The target is the CXXC motif containing zinc binding protein from Plagiorchiida.

Target sequence: MRIGLQLKCDLTNLTDLLPSGQDFRWYVQVRCSNCGQESPDMVYICPGERVALKDSRGDASLTIRCKFCNRVSSVDLLSETQAAYTAEDSGQFKTIVVFECRGLELLKFSPRVGWTARGVTSDTLFSDVSLTDNNWCDYDDSGQCEVNIFNVESRFVKLT

Starting antibody Fv, numbered sequentially along each chain: VH: QVQLQQSGGGSVKPGGSLKLSCSASGFTISEHWMSWVRQTPEKRLEWVASMDTDGDTFYPDTVKGRFTISRDTVKNIVYLQMSSLRSEDTAMYYCVRENKYMDYWGQGTTVTVSS VL: DVLLTQTPLSLPVSLGEQASISCRSSQSLVDVFGHNDLEWYLQKPGQSPKLLIYKVSNRASGVPDRFSGSGSGTDFTLKISRVEAEDLGIYYCFQSKSIVDTFGGGTKLEIK

Backbone model:
């Protein structure tokens, strides 16, 4: 089952909010689809840490055997689906990445650190953007303006 | 009372085939993971096959493509079909029920692969 | 694959002494649900292996309280407070965190 991670935030003078690099960590809370048992803490999915599935087509980013119901489950991040959150998206939910889930539900996302963004007027690159507090602010010297990310929200939606 | 009764072992030459059987009583095999674990002459234990409750199968790379776990839910029997056997496949093969843990083991069946 | 390293490989002991067996994992055995997926099995001479300890420290049914397990993450220990003749055999640690299940190499508990 394909699940879209949607992001919503208010961008001021910024565009192209993206996770940076193969070491970026997508922190999620998971639940076993069969027995309903939830992870007590966030787990992460990292594109650079792929694990091949035995007897399956392709890779998975996370593979588990549920110790409550004994079923095998997986989540794979489909990196080709990754999209920037742009100035045009500001204030609206946009799917920024898709996961292929088998036997696991994705409950929550924590955006944490490792984001990049770009100044709308100046094309200045802001690296190491932290969304741990669901907001971020800086000053764009080239654009002579404040840049802001506020009201960060996320949700998971089923894709047909 | 849970019981796993194994049969079908023996001696074969390299490249040969054998089919191991595991007859279960006291429980329904389709309600549990069923596994095969082998013990080498050096007393090392190695997991070699599992089947989950939905009938999906899992194997380590060492036997993938050569071993097949299957079941007959009417007769309540688990099988291990072994083909392209090698000398390193010589072991005692155990049929195992997993109820979150390997809680019941069969008596073991010896397989010897030698020229 | 997750590698489990047991030490010692052979443990000679006098009856009534304490025995201690170590199992070290090449990676953390903490699963996504916060449990350490480590088990201990005992194979007595002439018998099939039997579950001794699950989830690091929980004794299986019928296992005497002289057996105790401890540890977390990558380092685990099985202790027998007073060894009896019926405790002799080969002890295996086992991990089931990954889909590819693996055993430790075994520790033979034997009389001096």
């Amino acid at each position: 089952m394909r699940i879209g991670l949607q992001l919503k935030c208010d961008l001021t003078n910024l565009t192209d909010l993206l996770p940076s690099g193969q070491d970026f960590r997508w922190y999620v809370q998971v639940r076993c689809s069969n027995c309903g048992q939830e992870s007590p803490d966030m787990v992460y999915i990292c594109p650079g840490e792929r694990v091949a599935l035995k007897d399956s087509r392709g890779d998975a980013s996370l593979t588990i055997r549920c110790k409550f119901c004994n079923r095998v489950s997986s989540v794979d991040l489909l990196s080709e689906t990754q999209a920037a959150y742009t100035a045009e998206d500001s204030g609206q939910f946009k799917t920024i990445v898709v996961f292929e889930c088998r036997g696991l539900e994705l409950l929550k996302f924590s955006p944490r650190v490792g984001w990049t963004a770009r100044g709308v007027t100046s094309d200045t690159l802001f690296s190491d953007v932290s969304l741990t507090d669901n907001n971020w602010c800086d000053y764009d010297d080239s654009g002579q303006c404040e840049v802001n990310i506020f009201n960060v929200e996320s949700r998971f939606v089923k894709l047909t | 009372q849970v019981q796993l009764q194994q049969s079908g072992g023996g001696s074969v030459k390299p490249g040969g085939s054998l089919k191991l059987s595991c007859s279960a009583s006291g429980f329904t095999i389709s309600e549990h993971w069923m596994s095969w674990v082998r013990q080498t002459p050096e007393k090392r234990l190695e997991w070699v096959a599992s089947m989950d409750t939905d009938g999906d199968t899992f194997y380590p790379d060492t036997v993938k493509g050569r071993f097949t776990i299957s079941r007959d839910t009417v007769k309540n029997i688990v099988y291990l079909q072994m083909s392209s056997l090698r000398s390193e496949d010589t072991a005692m093969y155990y049929c195992v029920r997993e109820n979150k843990y390997m809680d019941y083991w069969g008596q073991g069946t010896t397989v010897t692969v030698s020229s | 694959d997750v590698l489990l390293t047991q030490t010692p490989l052979s443990l000679p002991v006098s009856l009534g002494e304490q025995a201690s067996i170590s199992c070290r994992s090449s990676q953390s055995l903490v699963d996504v649900f916060g449990h350490n997926d480590l088990e201990w099995y005992l194979q007595k001479p002439g018998q099939s292996p039997k579950l001794l300890i699950y989830k690091v420290s929980n004794r299986a049914s019928g296992v005497p309280d002289r057996f105790s397990g401890s540890g977390s993450g990558t380092d685990f220990t099985l202790k027998i407070s007073r060894v009896e003749a019926e405790d002799l055999g080969i002890y295996y640690c086992f991990q089931s965190k990954s889909i590819v299940d693996t055993f430790g190499g075994g520790t033979k508990l034997e009389i001096k």

Every structure and binding effect described here is a computed prediction, and none has been measured.

Where do heavy Tyr59Gly and light Phe33Leu together belong: stronger binder, weaker binder, or no change? Weaker, by prediction, than the parent, meaning the best design so far, here the starting antibody. Heavy Tyr59 only grazes target Lys54, but light Phe33 in CDR-L1 rests against target Gln37, Glu38, Ile64, Cys66 and Phe68. Leucine may cover that broad patch poorly, though the variant cannot be placed reliably enough to tell.

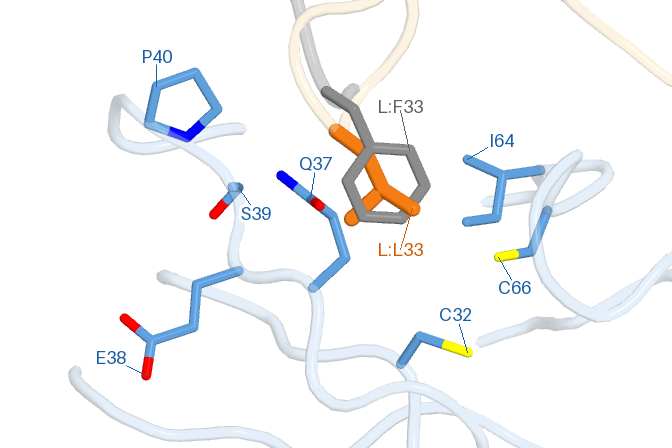
Light Phe33Leu near target Gln37, Glu38, Ile64 and Cys66, with the old side chain gray, the new one orange and target residues blue. Here and below, any dashes link polar atoms that lie close in one sampled model; some don't hold up in repeat predictions, and the text doesn't count them.

With heavy Trp33Met and light His35Glu, does the binder become less sticky? Yes, it is predicted to. Heavy Trp33 in CDR-H1 lies against target Arg65, Asn70 and Val72 and hydrogen-bonds to the Asn70 backbone. Methionine loses that bond and the Val72 contact. Light Glu35 still touches target Phe68, but light Ser96 loses its backbone bond to target Lys67. New salt bridges, from heavy Asp56 to target Arg102 and light Glu39 to target Lys67, apparently do not compensate.

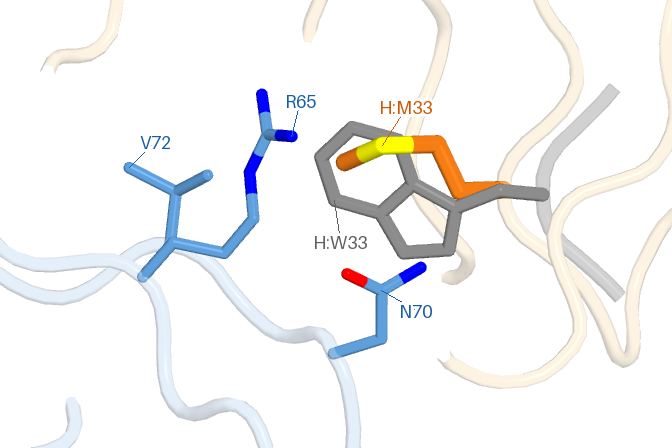
Heavy Trp33Met beside target Arg65, Asn70 and Val72.

Do heavy Asp54Glu and Lys100Gly make the binder stickier? No, the model has it less sticky. In the parent, heavy Asp54 forms a salt bridge with target Arg71, and heavy Lys100 leans on target Phe68. Glutamate keeps the charge but lengthens the reach, while glycine removes a side chain and loosens CDR-H3. With the new arrangement uncertain, either could be responsible.

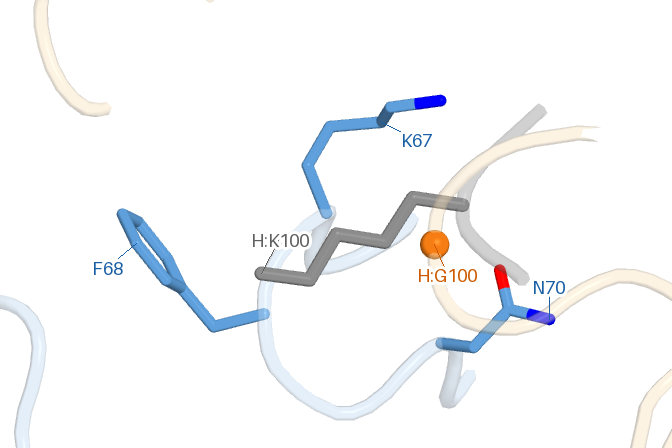
Heavy Lys100Gly near target Lys67, Phe68 and Asn70.

Stronger, weaker or unchanged: which bin takes light Asp31Pro with Ser96Met? Much weaker, as computed. Light Asp31 only brushes target Lys67, whereas light Ser96 in CDR-L3 hydrogen-bonds to it through both backbone and side chain. No dependable complex emerges, but methionine lacks serine's hydroxyl, and proline may distort CDR-L1.

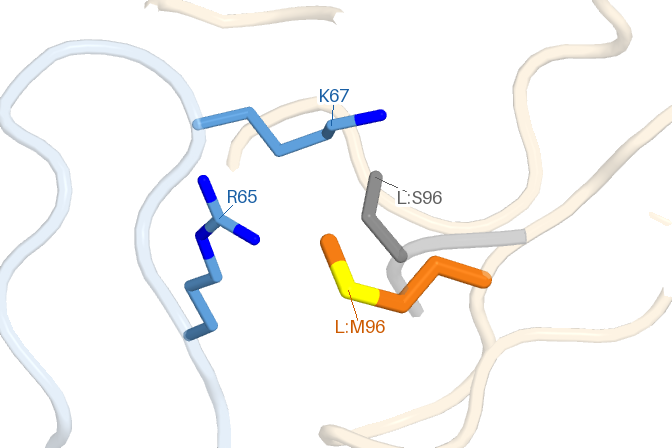
Light Ser96Met near target Arg65 and Lys67.

Does the binder lose stickiness with heavy Lys100Pro and light Phe33Gln? Yes, the predicted loss is large. Both original residues touch target Phe68. Proline constrains the CDR-H3 backbone, and glutamine puts a polar amide where a ring met target Ile64 and Cys66. Both are plausible costs, although the variant's position is unresolved.

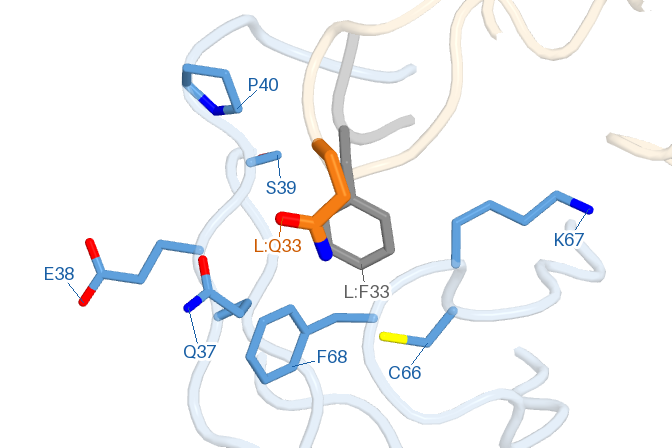
Light Phe33Gln near target Gln37, Glu38, Cys66 and Phe68.

Will light Val32Asn and Phe33Leu make it stickier? No, less sticky is the forecast. Light Val32 sits on target Val43 and Ile64, a nonpolar surface that probably suits asparagine poorly, and the neighbouring ring goes too. The model settles on no clear binding mode.

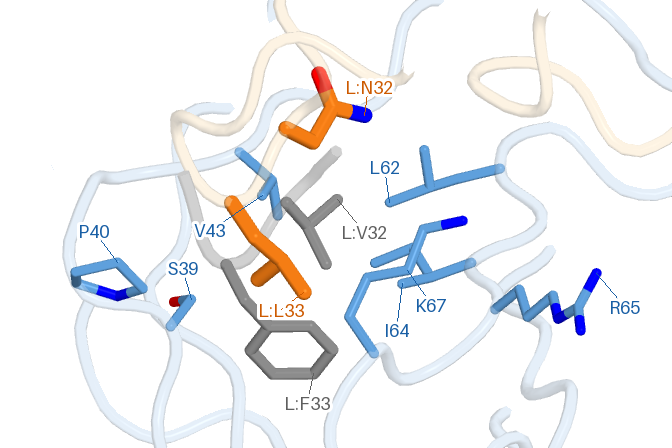
Light Val32Asn and Phe33Leu near target Val43, Leu62 and Ile64.

How would you sort light Gly34Pro with Ser96Lys: stronger, weaker or no change? The prediction is far weaker. Light Gly34 hardly meets target Pro40, but its flexibility may help shape CDR-L1. Lysine at light 96 would bring a positive charge toward target Lys67, where serine made hydrogen bonds. Without a trustworthy structure, these remain guesses.

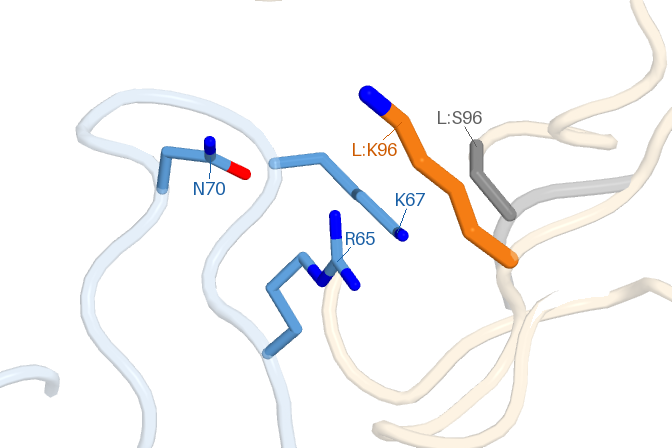
Light Ser96Lys near target Arg65, Lys67 and Asn70.

Can you tell whether heavy Glu98Gly with light Phe33Leu leaves the binder less sticky? It does, by a wide computed margin. Heavy Glu98 in CDR-H3 forms a salt bridge with target Arg65, which glycine cannot do. The new contacts are uncertain, but this design fares worse than the earlier ones carrying light Phe33Leu, hinting that heavy 98 matters.

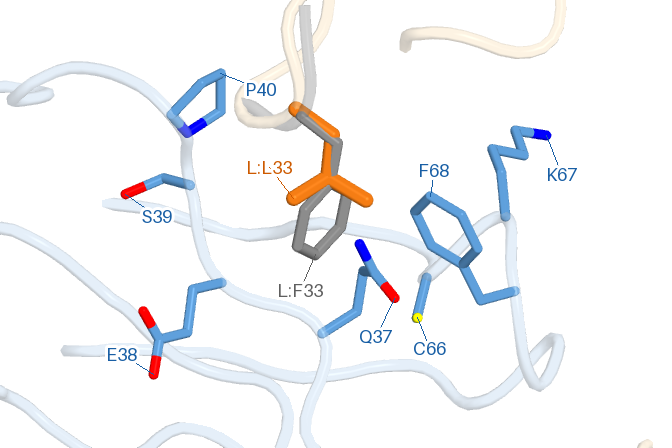
Light Phe33Leu, with the variant laid onto the parent's pose, near target Gln37, Glu38, Cys66 and Phe68.

Do heavy Phe58Tyr and light Asp101Tyr add stickiness? No, they are modelled as about equally sticky, and the parent stays. Heavy Tyr58 rests on target Val72 as phenylalanine did. Light Tyr101 hydrogen-bonds to target Arg65, which the aspartate scarcely reached, yet the extra bond brings no evident gain.

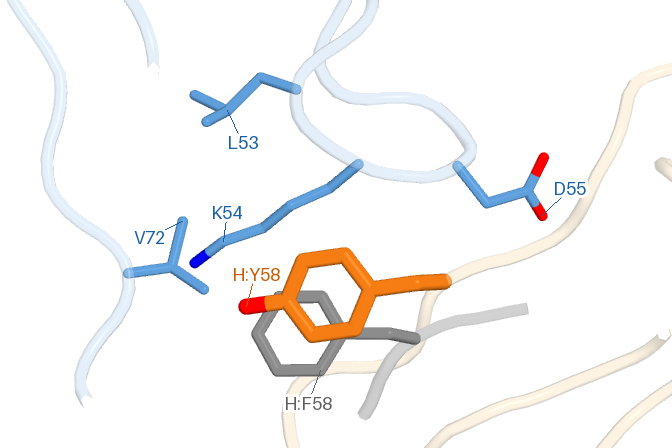
Heavy Phe58Tyr near target Leu53, Lys54 and Val72.

Which bin fits light Ile99Leu with Val100Leu: stronger, weaker or unchanged? Stronger in the model, so this design becomes the parent. Light Leu99 in CDR-L3 keeps isoleucine's contacts with target Thr63 and Val72, while light Leu100 gives up valine's faint touch on target Lys54. The contacts do not explain the gain.

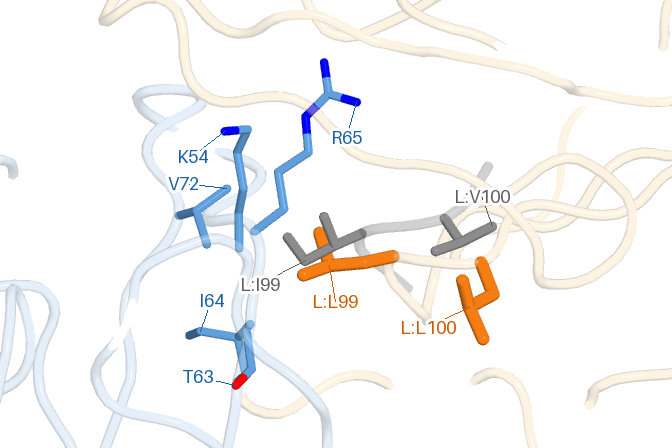
Light Ile99Leu and Val100Leu near target Lys54, Thr63 and Val72.

With heavy Phe58Ile and light Asp31Arg, does stickiness fall? Yes, sharply, according to the prediction. Isoleucine removes the flat ring that lay on target Val72, and arginine reverses a charge near target Lys67. Poorer packing or repulsion could be at work, but the complex is too uncertain to say.

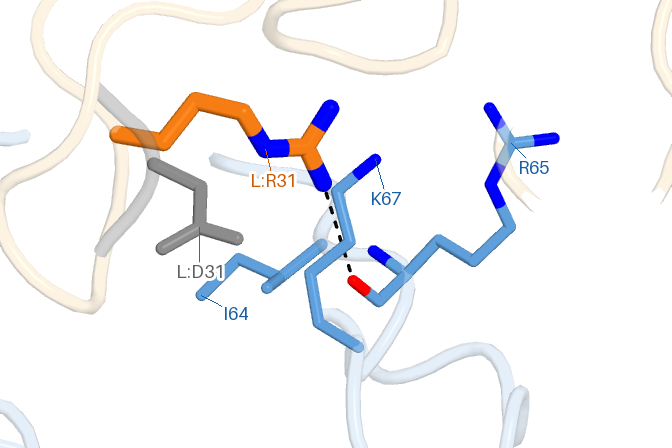
Light Asp31Arg near target Ile64, Arg65 and Lys67.

Is the binder stickier with heavy Glu98Leu and light Phe33Met? No, it is expected to be less sticky. Heavy Leu98 only skims target Arg65 and Asn70, with the salt bridge gone. Light Met33 retains just target Ile64 from the ring's broad patch. Both losses probably contribute.

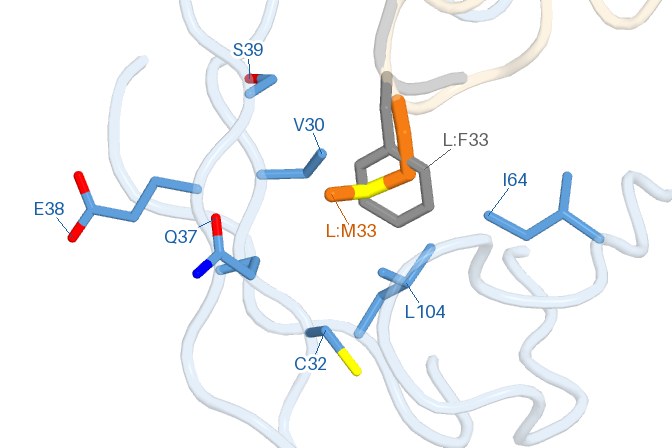
Light Phe33Met, with the old binder laid onto the new pose, near target Gln37, Glu38 and Ile64.

Where would you put light His35Leu with Asp37Leu: stronger, weaker or the same? Predicted stronger, and both changes pass into the new parent. Light 35 still lies against target Phe68, and light 37 against target Lys67. Leucines may suit that ring and the lysine's hydrocarbon stem better than polar side chains do. The gain comes even though heavy Lys100 stops packing against target Phe68 and light Ser96 loses its backbone bond to target Lys67.

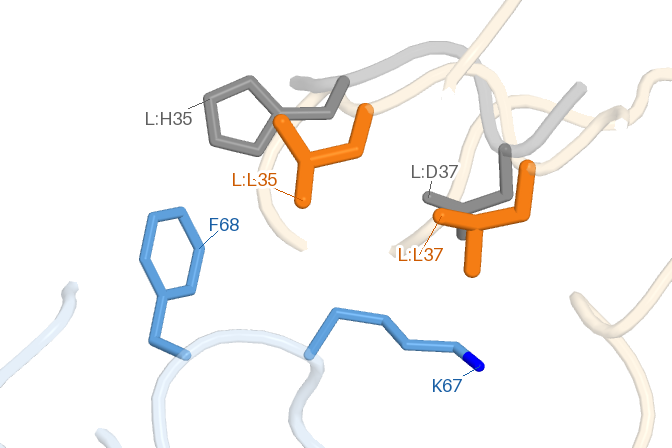
Light His35Leu and Asp37Leu beside target Lys67 and Phe68.

Do heavy Trp33Gln and Lys100Tyr make the binder less sticky? Yes, far less in the calculation. Heavy Gln33 hydrogen-bonds to target Arg65 but loses tryptophan's hold on target Val72 and the Asn70 backbone. Heavy Tyr100 spreads along target Lys67 to Asn70, yet drops the bond that lysine makes to the Phe68 backbone in this parent. Target Arg65 also switches its salt bridge from heavy Glu98 to light Asp101. The broader tyrosine contact seemingly cannot offset these disruptions.

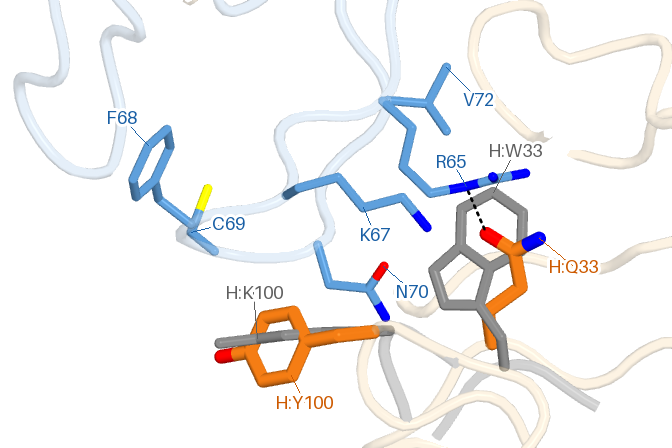
Heavy Trp33Gln and Lys100Tyr near target Arg65, Lys67, Phe68, Asn70 and Val72.

Would light Gly34Ser and Ser96Tyr make it stickier? No, much less sticky by prediction. Light Ser34 presses on target Pro40, which glycine only grazed, and light Tyr96 lies against target Lys67 without serine's hydrogen bond. Every larger residue tried at light 96 accompanies a large drop, suggesting a need for something small and polar, though CDR-L1 changes each time too.

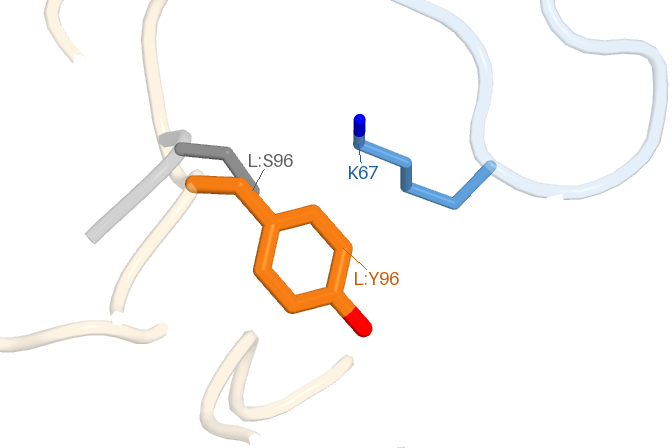
Light Ser96Tyr beside target Lys67.

Stronger, weaker or no change: what about heavy Thr53Leu with Glu98Asp? Stronger, as modelled, and this design takes over as parent. Heavy Thr53 in CDR-H2 has no lasting contact, whereas leucine reaches target Asn70 and Arg71. Heavy Asp98 keeps the salt bridge to target Arg65, unlike glycine or leucine, and trades glutamate's packing there for a backbone hydrogen bond. Either change, or both, may supply the gain.

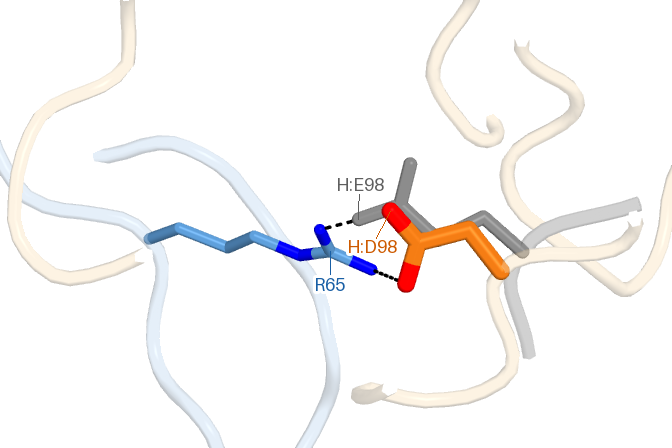
Heavy Glu98Asp beside target Arg65.

With heavy Glu31Asp and Phe58Tyr, does the binder become less sticky? No, predicted stickiness is about equal, so the parent is kept. Neither acid at heavy 31 holds a contact with the target. Heavy Tyr58 only brushes target Leu53 and Val72, where phenylalanine sat firmly on Val72, and again it brings no apparent advantage.

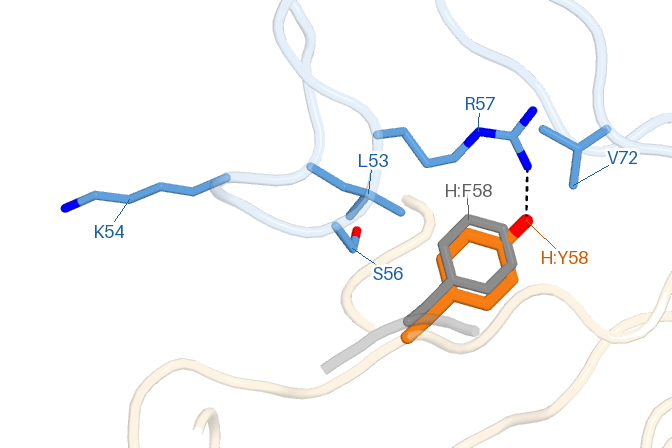
Heavy Phe58Tyr near target Leu53, Lys54 and Val72.

The best design overall carries heavy Thr53Leu and Glu98Asp with light His35Leu, Asp37Leu, Ile99Leu and Val100Leu. It is predicted to bind far better than the start, with a confidently modelled interface.

Final sequence: VH: QVQLQQSGGGSVKPGGSLKLSCSASGFTISEHWMSWVRQTPEKRLEWVASMDLDGDTFYPDTVKGRFTISRDTVKNIVYLQMSSLRSEDTAMYYCVRDNKYMDYWGQGTTVTVSS VL: DVLLTQTPLSLPVSLGEQASISCRSSQSLVDVFGLNLLEWYLQKPGQSPKLLIYKVSNRASGVPDRFSGSGSGTDFTLKISRVEAEDLGIYYCFQSKSLLDTFGGGTKLEIK

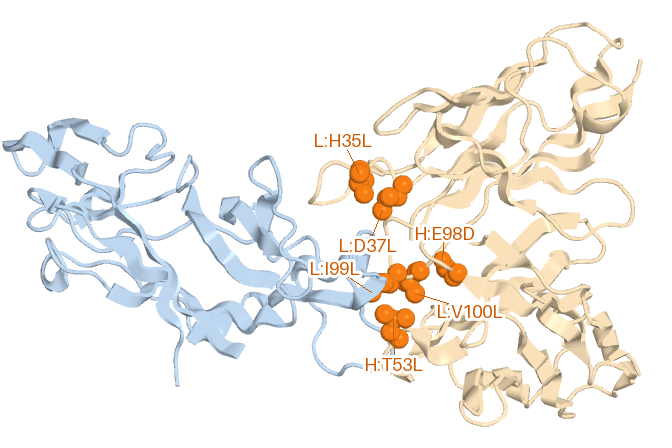
The final complex, with the target pale blue, the binder pale orange and side chains that differ from the start as orange spheres.

So what does this target want? The predictions favor a binder built around target Thr63 to Val72, with the caution that every change is tested in a pair. They favor aromatic rings at heavy Trp33, over target Arg65, Asn70 and Val72, at light Phe33, over target Ile64, Cys66 and Phe68, and at heavy 58, near target Val72. Aspartates at heavy 98 and 54 answer target Arg65 and Arg71, while light Ser96 and heavy Lys100 hydrogen-bond to target Lys67 and the Phe68 backbone. Nonpolar side chains complete the fit: light Val32 on target Val43 and Ile64, and leucines at light 35, 37 and 99 and heavy 53.

The predictions argue against replacing those rings with nonaromatic residues, removing the acid at heavy 98, enlarging light Ser96, placing positive charge near target Lys67, or putting proline into the contacting loops.